Nanobody design against a Solanum RNase H family protein

A tryptophan on a helix is the most distinctive residue of this site on the target, an RNase H family protein from Solanum, of which the sequence shown may be a single domain. The binder is a nanobody of 122 residues. All structures and binding effects here are computed rather than measured, so they may be mistaken.

Target sequence: MEVMKNFTESQDKRIGSSIEKMGDRDRSDVRGQVYSILESPVFELYTTEQRIKAAMILCKDDKKMELFLRMGEHDRQTMMWMAVHDKL

Starting nanobody: QVQLQESGGGLVQAGGSLRLSCAASGNIGRIEIMGWYRQAPGKEREFVASITRDGSTDYADSVKGRFTISRDNAKNTVYLQMNSLKPEDTAVYYCAVLILSSDYGISVSRYWGQGTQVTVSS

Computed backbone of the complex, before any changes:
Amino acid sequence: MEVMKNFTESQDKRIGSSIEKMGDRDRSDVRGQVYSILESPVFELYTTEQRIKAAMILCKDDKKMELFLRMGEHDRQTMMWMAVHDKL
Amino acid sequence: QVQLQESGGGLVQAGGSLRLSCAASGNIGRIEIMGWYRQAPGKEREFVASITRDGSTDYADSVKGRFTISRDNAKNTVYLQMNSLKPEDTAVYYCAVLILSSDYGISVSRYWGQGTQVTVSS
Repeated sequence: MEVMKNFTESQDKRIGSSIEKMGDRDRSDVRGQVYSILESPVFELYTTEQRIKAAMILCKDDKKMELFLRMGEHDRQTMMWMAVHDKL
Repeated sequence: QVQLQESGGGLVQAGGSLRLSCAASGNIGRIEIMGWYRQAPGKEREFVASITRDGSTDYADSVKGRFTISRDNAKNTVYLQMNSLKPEDTAVYYCAVLILSSDYGISVSRYWGQGTQVTVSS
């Protein structure tokens, strides 16, 4: 428990710091990670148009990208639906 | 709480047709997207087709022009019309749905059926 808690906390801080201090190249890498998740089998039920729309909405906002990357899969499903339906 | 019941699988000769059905029941909210995946022996499960609540569709390249997805929102049922079947279409076909629940805020979840066998012989 203690080891897993400390590891998870360290990962959270590293991601947050990375977003806040990003330059153009680092921001492009983060956008690539978001897009990779959206193209994964988890989201294949969405149409290509829906996945592109979600990518555009998530990737233009550093805070939304940070949140999406830190979420678990269940919450990502909900955030994806919200992006597609203009609820973000 | 959500149950998916597939039907319509079976054995068919190459060039033949089958129609798969999947009915969703139970404590279902709003079904946003319905679709089909398949898994052949020794292969990864792959996407076949999907249809949104408003009727927009998407297909894997391998089935375009041969398969048609449709849905009946009143029956919470999705269909897959499979024409010009090939031995390569042999697989277990799985129904999948995305369901929106809004009881305590928005929540979206994916559910799977148990699958139905489709076998296409030469």

Numbering runs sequentially along each chain and follows no antibody scheme. The tryptophan is target W81, which shares a helical region with Q77 and T78 and faces the nanobody's CDR1 and CDR3 loops. A second part of the site runs from target P41 through the helical L45 to the loop residues Y46 and T47, and meets all three CDRs and the framework. Each variant is made from, and compared with, the best design so far, called the parent.

What happens when I changes to F at position 106, in CDR3?

Result: Predicted affinity falls sharply. In the parent, binder I106 rests against target T78 and W81, but with F the variant has no reliable bound structure. The rigid ring may need more room than this spot offers.

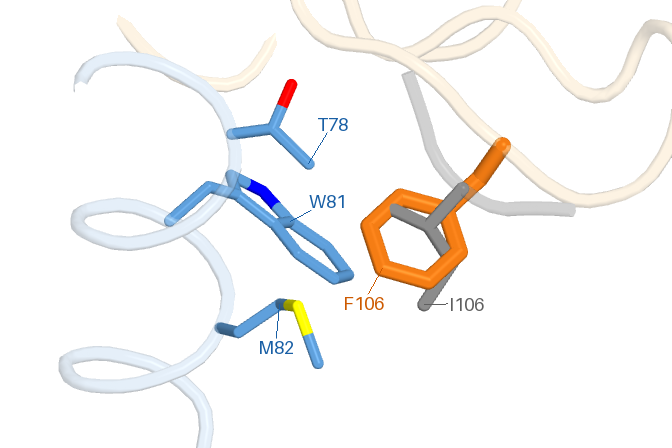
I to F at position 106 near target T78, W81 and M82, with the old side chain in gray, the new one in orange and target residues in blue. Dashes in these pictures mark polar contacts in a single prediction; the text goes by what most predictions agree on, which may be fewer bonds.

How does D to N at position 58, in CDR2, compare?

Result: The variant outperforms the parent in silico and takes its place. Binder D58 lies against target T47 and hydrogen bonds to T48, including its backbone. N58 keeps the T47 contact but loses those bonds, so the contacts do not explain the gain. One possibility is that a neutral amide is easier to accommodate than a negative charge near target E44.

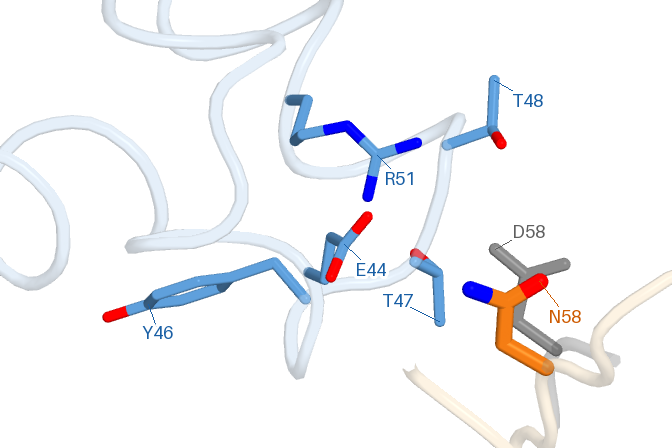
D to N at position 58, with target E44, Y46, T47, T48 and R51.

What is the effect of S to G at position 50, also in CDR2?

Result: Predicted affinity is about the same, and the parent stays. Binder S50 touches target L45 and hydrogen bonds to its backbone, whereas G50 only grazes it. Binder A96 and R110 also lose contact with L45, while N58 gains a hydrogen bond to the backbone of target E44. That new bond may offset the losses.

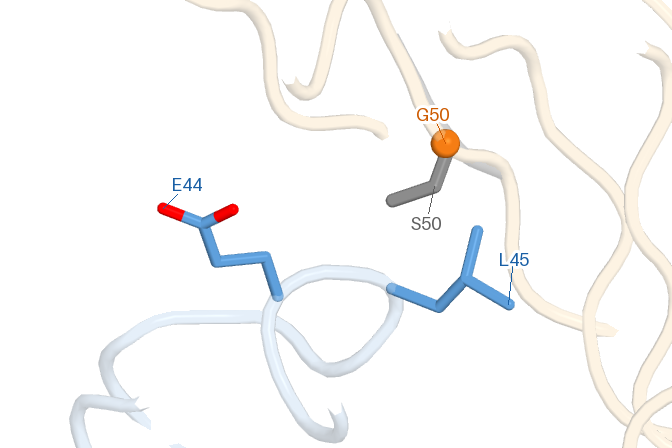
S to G at position 50, with target E44 and L45.

How does V to H at position 108, in CDR3, fare?

Result: It underperforms badly in silico. Binder V108 nestles against target Q77, T78 and W81, and its backbone hydrogen bonds to T78. With H, no binding arrangement is predicted with confidence. A larger, polar ring is probably a poor replacement for a compact nonpolar group here.

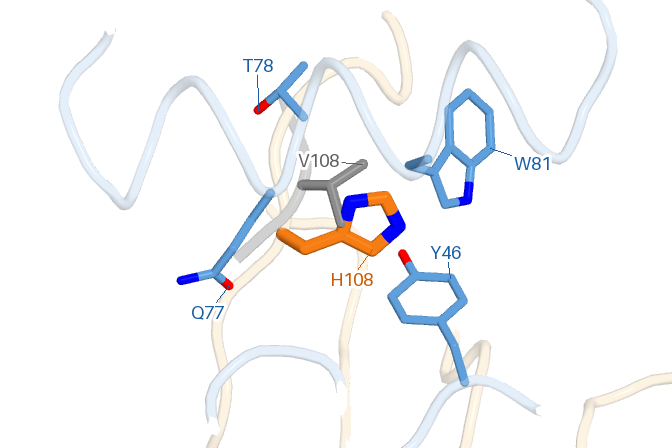
V to H at position 108, with target Y46, Q77, T78 and W81.

What follows from S to A at position 50 together with N to S at position 58?

Result: Predicted affinity is much lower. In the parent, binder S50 bonds to the backbone of target L45 and N58 touches target T47; the variant's placement is uncertain. A lacks the hydroxyl of S, and S is shorter than N, so both CDR2 contacts could suffer. Neither substitution can be blamed alone, especially as G is tolerated at position 50 without a hydroxyl.

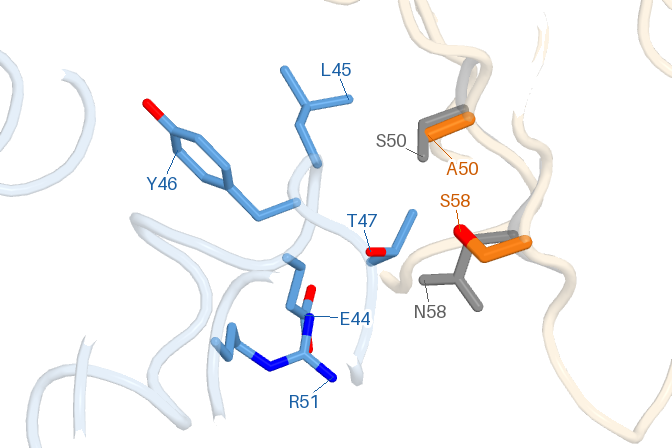
S to A at position 50 and N to S at position 58, with target E44, L45, Y46, T47 and R51.

What about E to W at position 32, in CDR1, with A to L at position 96, in CDR3?

Result: The pair brings a steep fall in predicted affinity. Binder E32 normally lies against target W81 and hydrogen bonds to it, and A96 touches target L45. The variant yields no dependable model of the complex. Both replacements add bulk, and W also removes a carboxylate suited to the tryptophan's ring NH, but their effects cannot be separated.

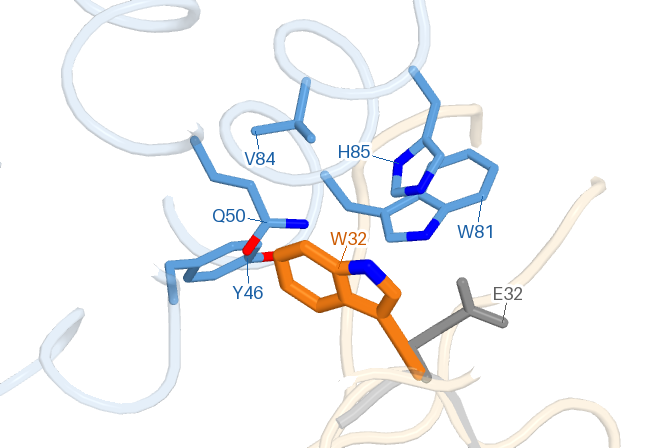
E to W at position 32, laid onto the parent's pose, with target Y46, Q50, W81, V84 and H85.

How does I to F at position 33, in CDR1, affect the design?

Result: This variant greatly underperforms the parent in silico. Binder I33 fits against target L45 and Y46, while the version with F finds no convincing position on the target. Both side chains are hydrophobic, which suggests that size and shape are the difficulty.

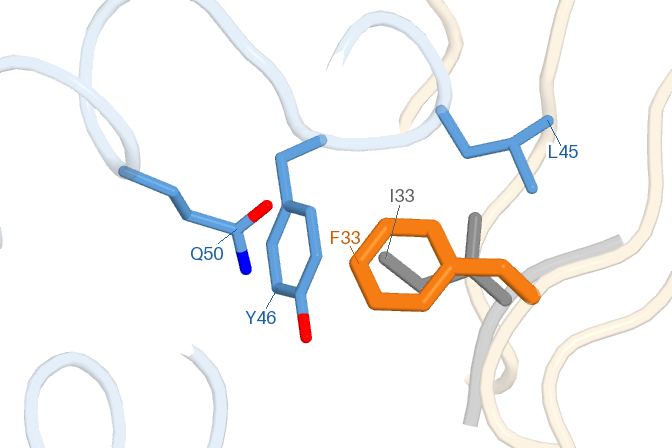
I to F at position 33, with target L45, Y46 and Q50.

What does S to D at position 50 do?

Result: Predicted affinity falls a long way, and the bound structure becomes uncertain. Binder S50 can donate a hydrogen bond to the backbone of target L45, which a charged D side chain cannot. D would also put a negative charge against a nonpolar leucine and near target E44. Since G is tolerated, the added charge and bulk are likelier causes than the missing bond.

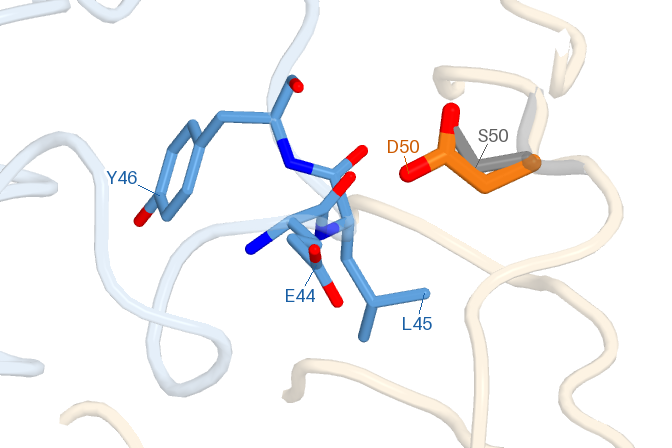
S to D at position 50, laid onto the parent's pose, with target E44, L45 and Y46.

How does the design respond to I to S at position 33?

Result: Predicted affinity is lower. Binder S33 still touches target L45 and gains a hydrogen bond to its backbone, but gives up the contact that I33 makes with Y46. Elsewhere, binder F47 loses touch with L45, S50 loses its bond to that residue's backbone, and N58 leaves target T47. The new bond apparently does not repay the lost nonpolar fit.

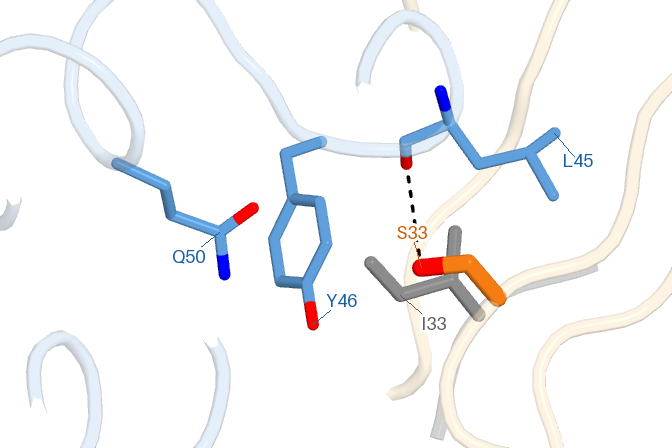
I to S at position 33, with target L45, Y46 and Q50.

What comes of E to Y at position 32?

Result: The variant underperforms in silico. Binder Y32 reaches widely, lying against target Y46, W81 and H85 and hydrogen bonding to target Q50 and H85. It lacks, however, the hydrogen bond from E32 to W81. That bond may be worth more than the additions, a reminder that a broader set of contacts need not improve a design.

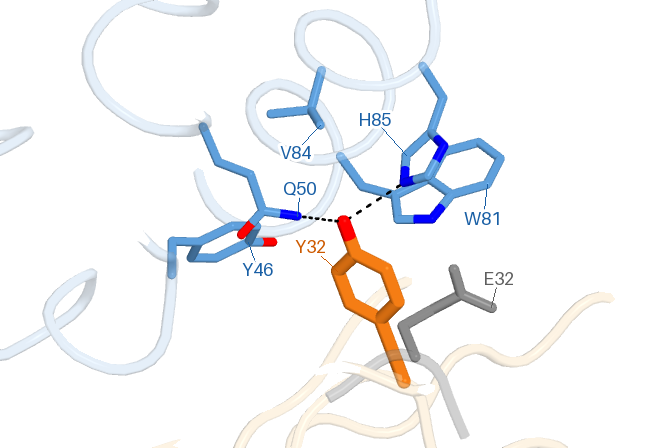
E to Y at position 32, with target Y46, Q50, W81, V84 and H85.

And if E to Y at position 32 is combined with G to I at position 35, also in CDR1?

Result: Predicted affinity is far lower than the parent's. Binder E32 bonds to target W81 and G35 just brushes target L45, but with both replaced the nanobody cannot be placed reliably. Y32 alone keeps a bound structure and costs less, so I35 probably adds the further damage, perhaps by filling space that L45 needs.

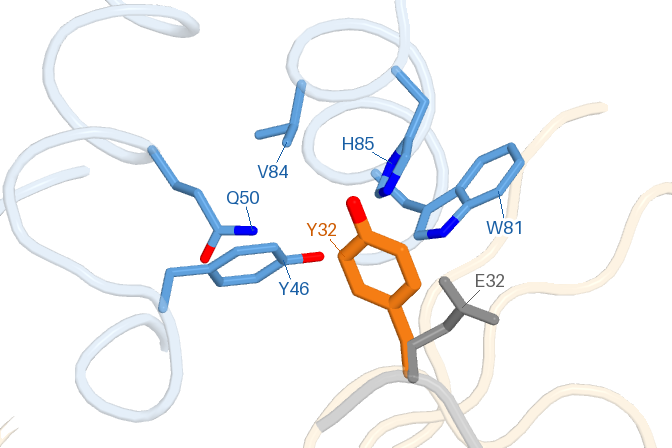
E to Y at position 32 in the double variant, laid onto the parent's pose, with target Y46, Q50, W81, V84 and H85.

What happens with Y to G at position 104 and R to L at position 110, both in CDR3?

Result: Predicted affinity rises, and this variant becomes the parent, carrying both substitutions along with N58. Binder position 104 has no lasting target contact as either Y or G. Binder R110 hydrogen bonds to the backbone of target P41 and V42 and touches V42 and L45, whereas L110 sits against V42 and Q77. Binder Y37 also gains contact with P41, and N58 bonds to the backbone of target E44. Leucine may suit the nonpolar V42, and glycine may let the loop settle differently, but neither is tested alone.

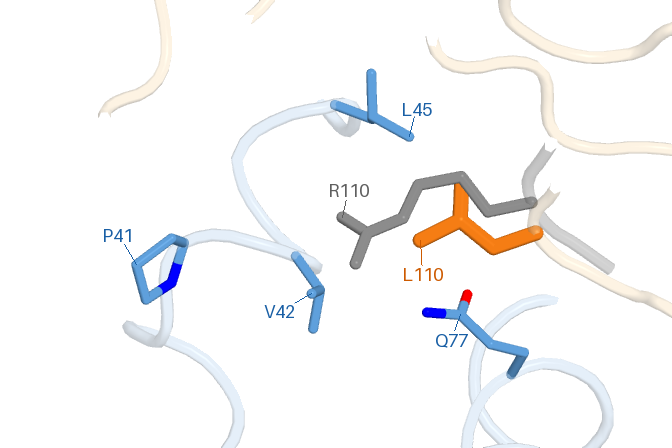
R to L at position 110, with target P41, V42, L45 and Q77.

How do I to V at position 33 and S to D at position 56, in CDR2, perform together?

Result: They underperform the parent in silico. Binder V33, one carbon smaller than I, keeps target L45 but no longer reaches Y46. Binder S56 only skims target T47, and D56 makes no persistent contact. The loss of Y46 echoes the S33 variant and is a plausible cause, though the new charge at position 56 could contribute.

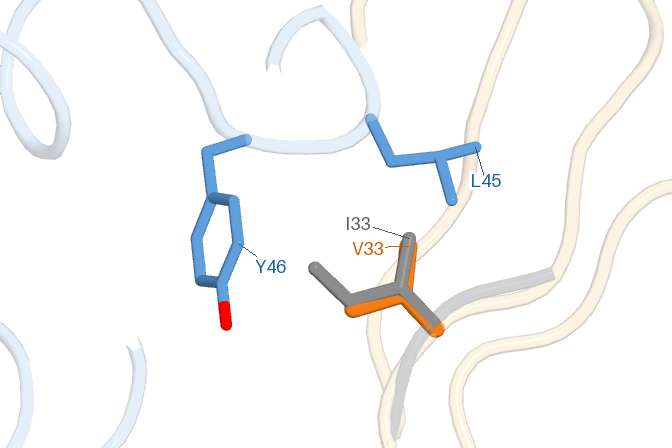
I to V at position 33, with target L45 and Y46.

What is the effect of T to Q at position 52, in CDR2?

Result: Predicted affinity is higher, so Q52 joins the parent. Binder T52 scarcely reaches target Q50, while Q52 forms a hydrogen bond with it. The longer side chain seems to span the gap, and its amide can both donate and accept hydrogen bonds, which suits a glutamine partner.

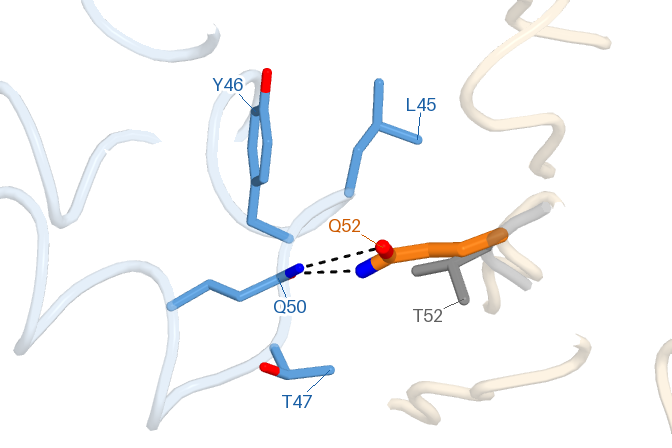
T to Q at position 52, with target L45, Y46, T47 and Q50.

How does V to Y at position 108 compare?

Result: There is a large fall in predicted affinity. Binder Y108 keeps the backbone hydrogen bond to target T78 and still touches T78 and W81, but loses the contact V108 has with Q77. Binder E32 also loses its bond to W81, L100 its contact with W81, and L98 its contact with target Y46. As with H, the ring appears too large, here unsettling its neighbours.

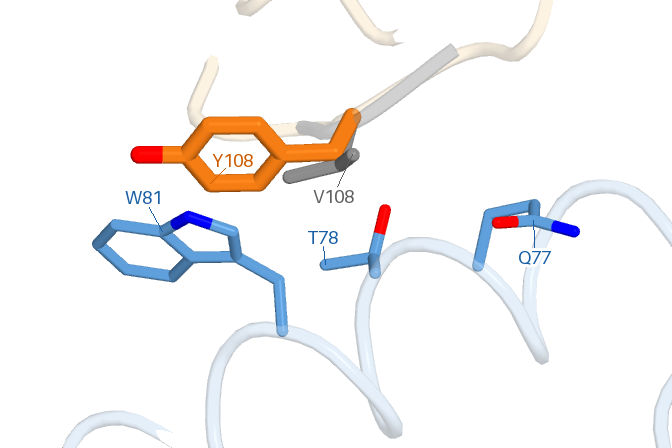
V to Y at position 108, with target Q77, T78 and W81.

What does S to L at position 50 do?

Result: The variant heavily underperforms in silico. Binder S50 both touches target L45 and bonds to its backbone, but L50 gives no trustworthy bound structure. Although two leucines are chemically compatible, there seems to be too little room, consistent with G being the only replacement tolerated here.

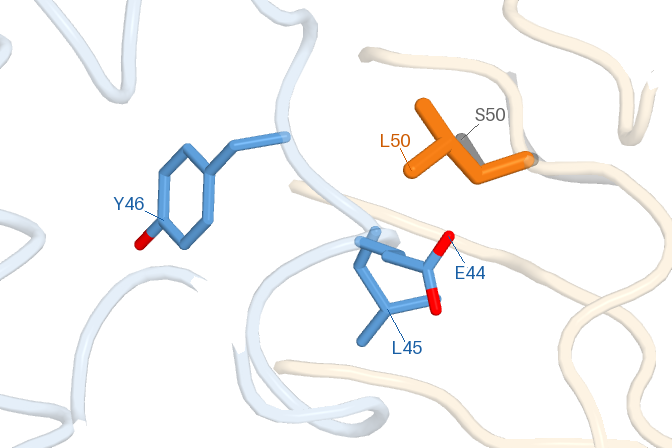
S to L at position 50, laid onto the parent's pose, with target E44, L45 and Y46.

The best design overall carries T to Q at position 52, D to N at position 58, Y to G at position 104 and R to L at position 110. Its predicted affinity is far higher than that of the starting nanobody, and its interface is modelled with confidence.

Final nanobody: QVQLQESGGGLVQAGGSLRLSCAASGNIGRIEIMGWYRQAPGKEREFVASIQRDGSTNYADSVKGRFTISRDNAKNTVYLQMNSLKPEDTAVYYCAVLILSSDGGISVSLYWGQGTQVTVSS

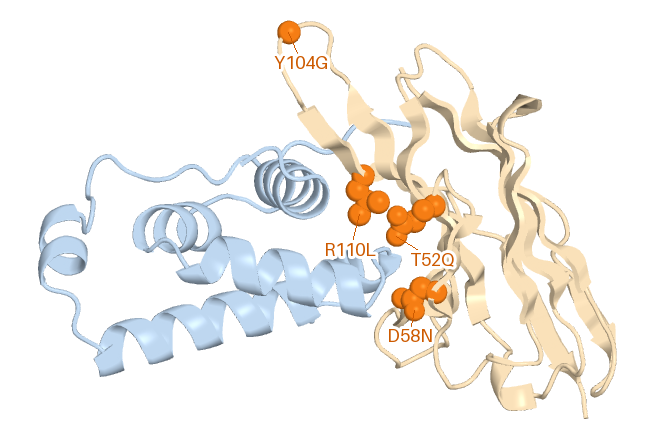
The whole final complex, with the target in pale blue, the binder in pale orange and the side chains that differ from the start as orange spheres.

Around target W81, the predictions favor aliphatic side chains at binder L100, I106 and V108, with E32 supplying a hydrogen bond. Around target L45 and Y46, they favor I at binder position 33 and very small residues at positions 35 and 50. Binder Y37, F47 and L98 also line this region, though they are never varied. Neutral amides suit the neighbouring polar groups: binder Q52 bonds to target Q50, and N58 to the backbone of target E44 and Y46. Binder L110 against target V42 is favored in combination with G104. The predictions argue against rings at binder positions 33, 106 and 108, Y in place of E32, a smaller side chain at 33, and bulk or negative charge at 50.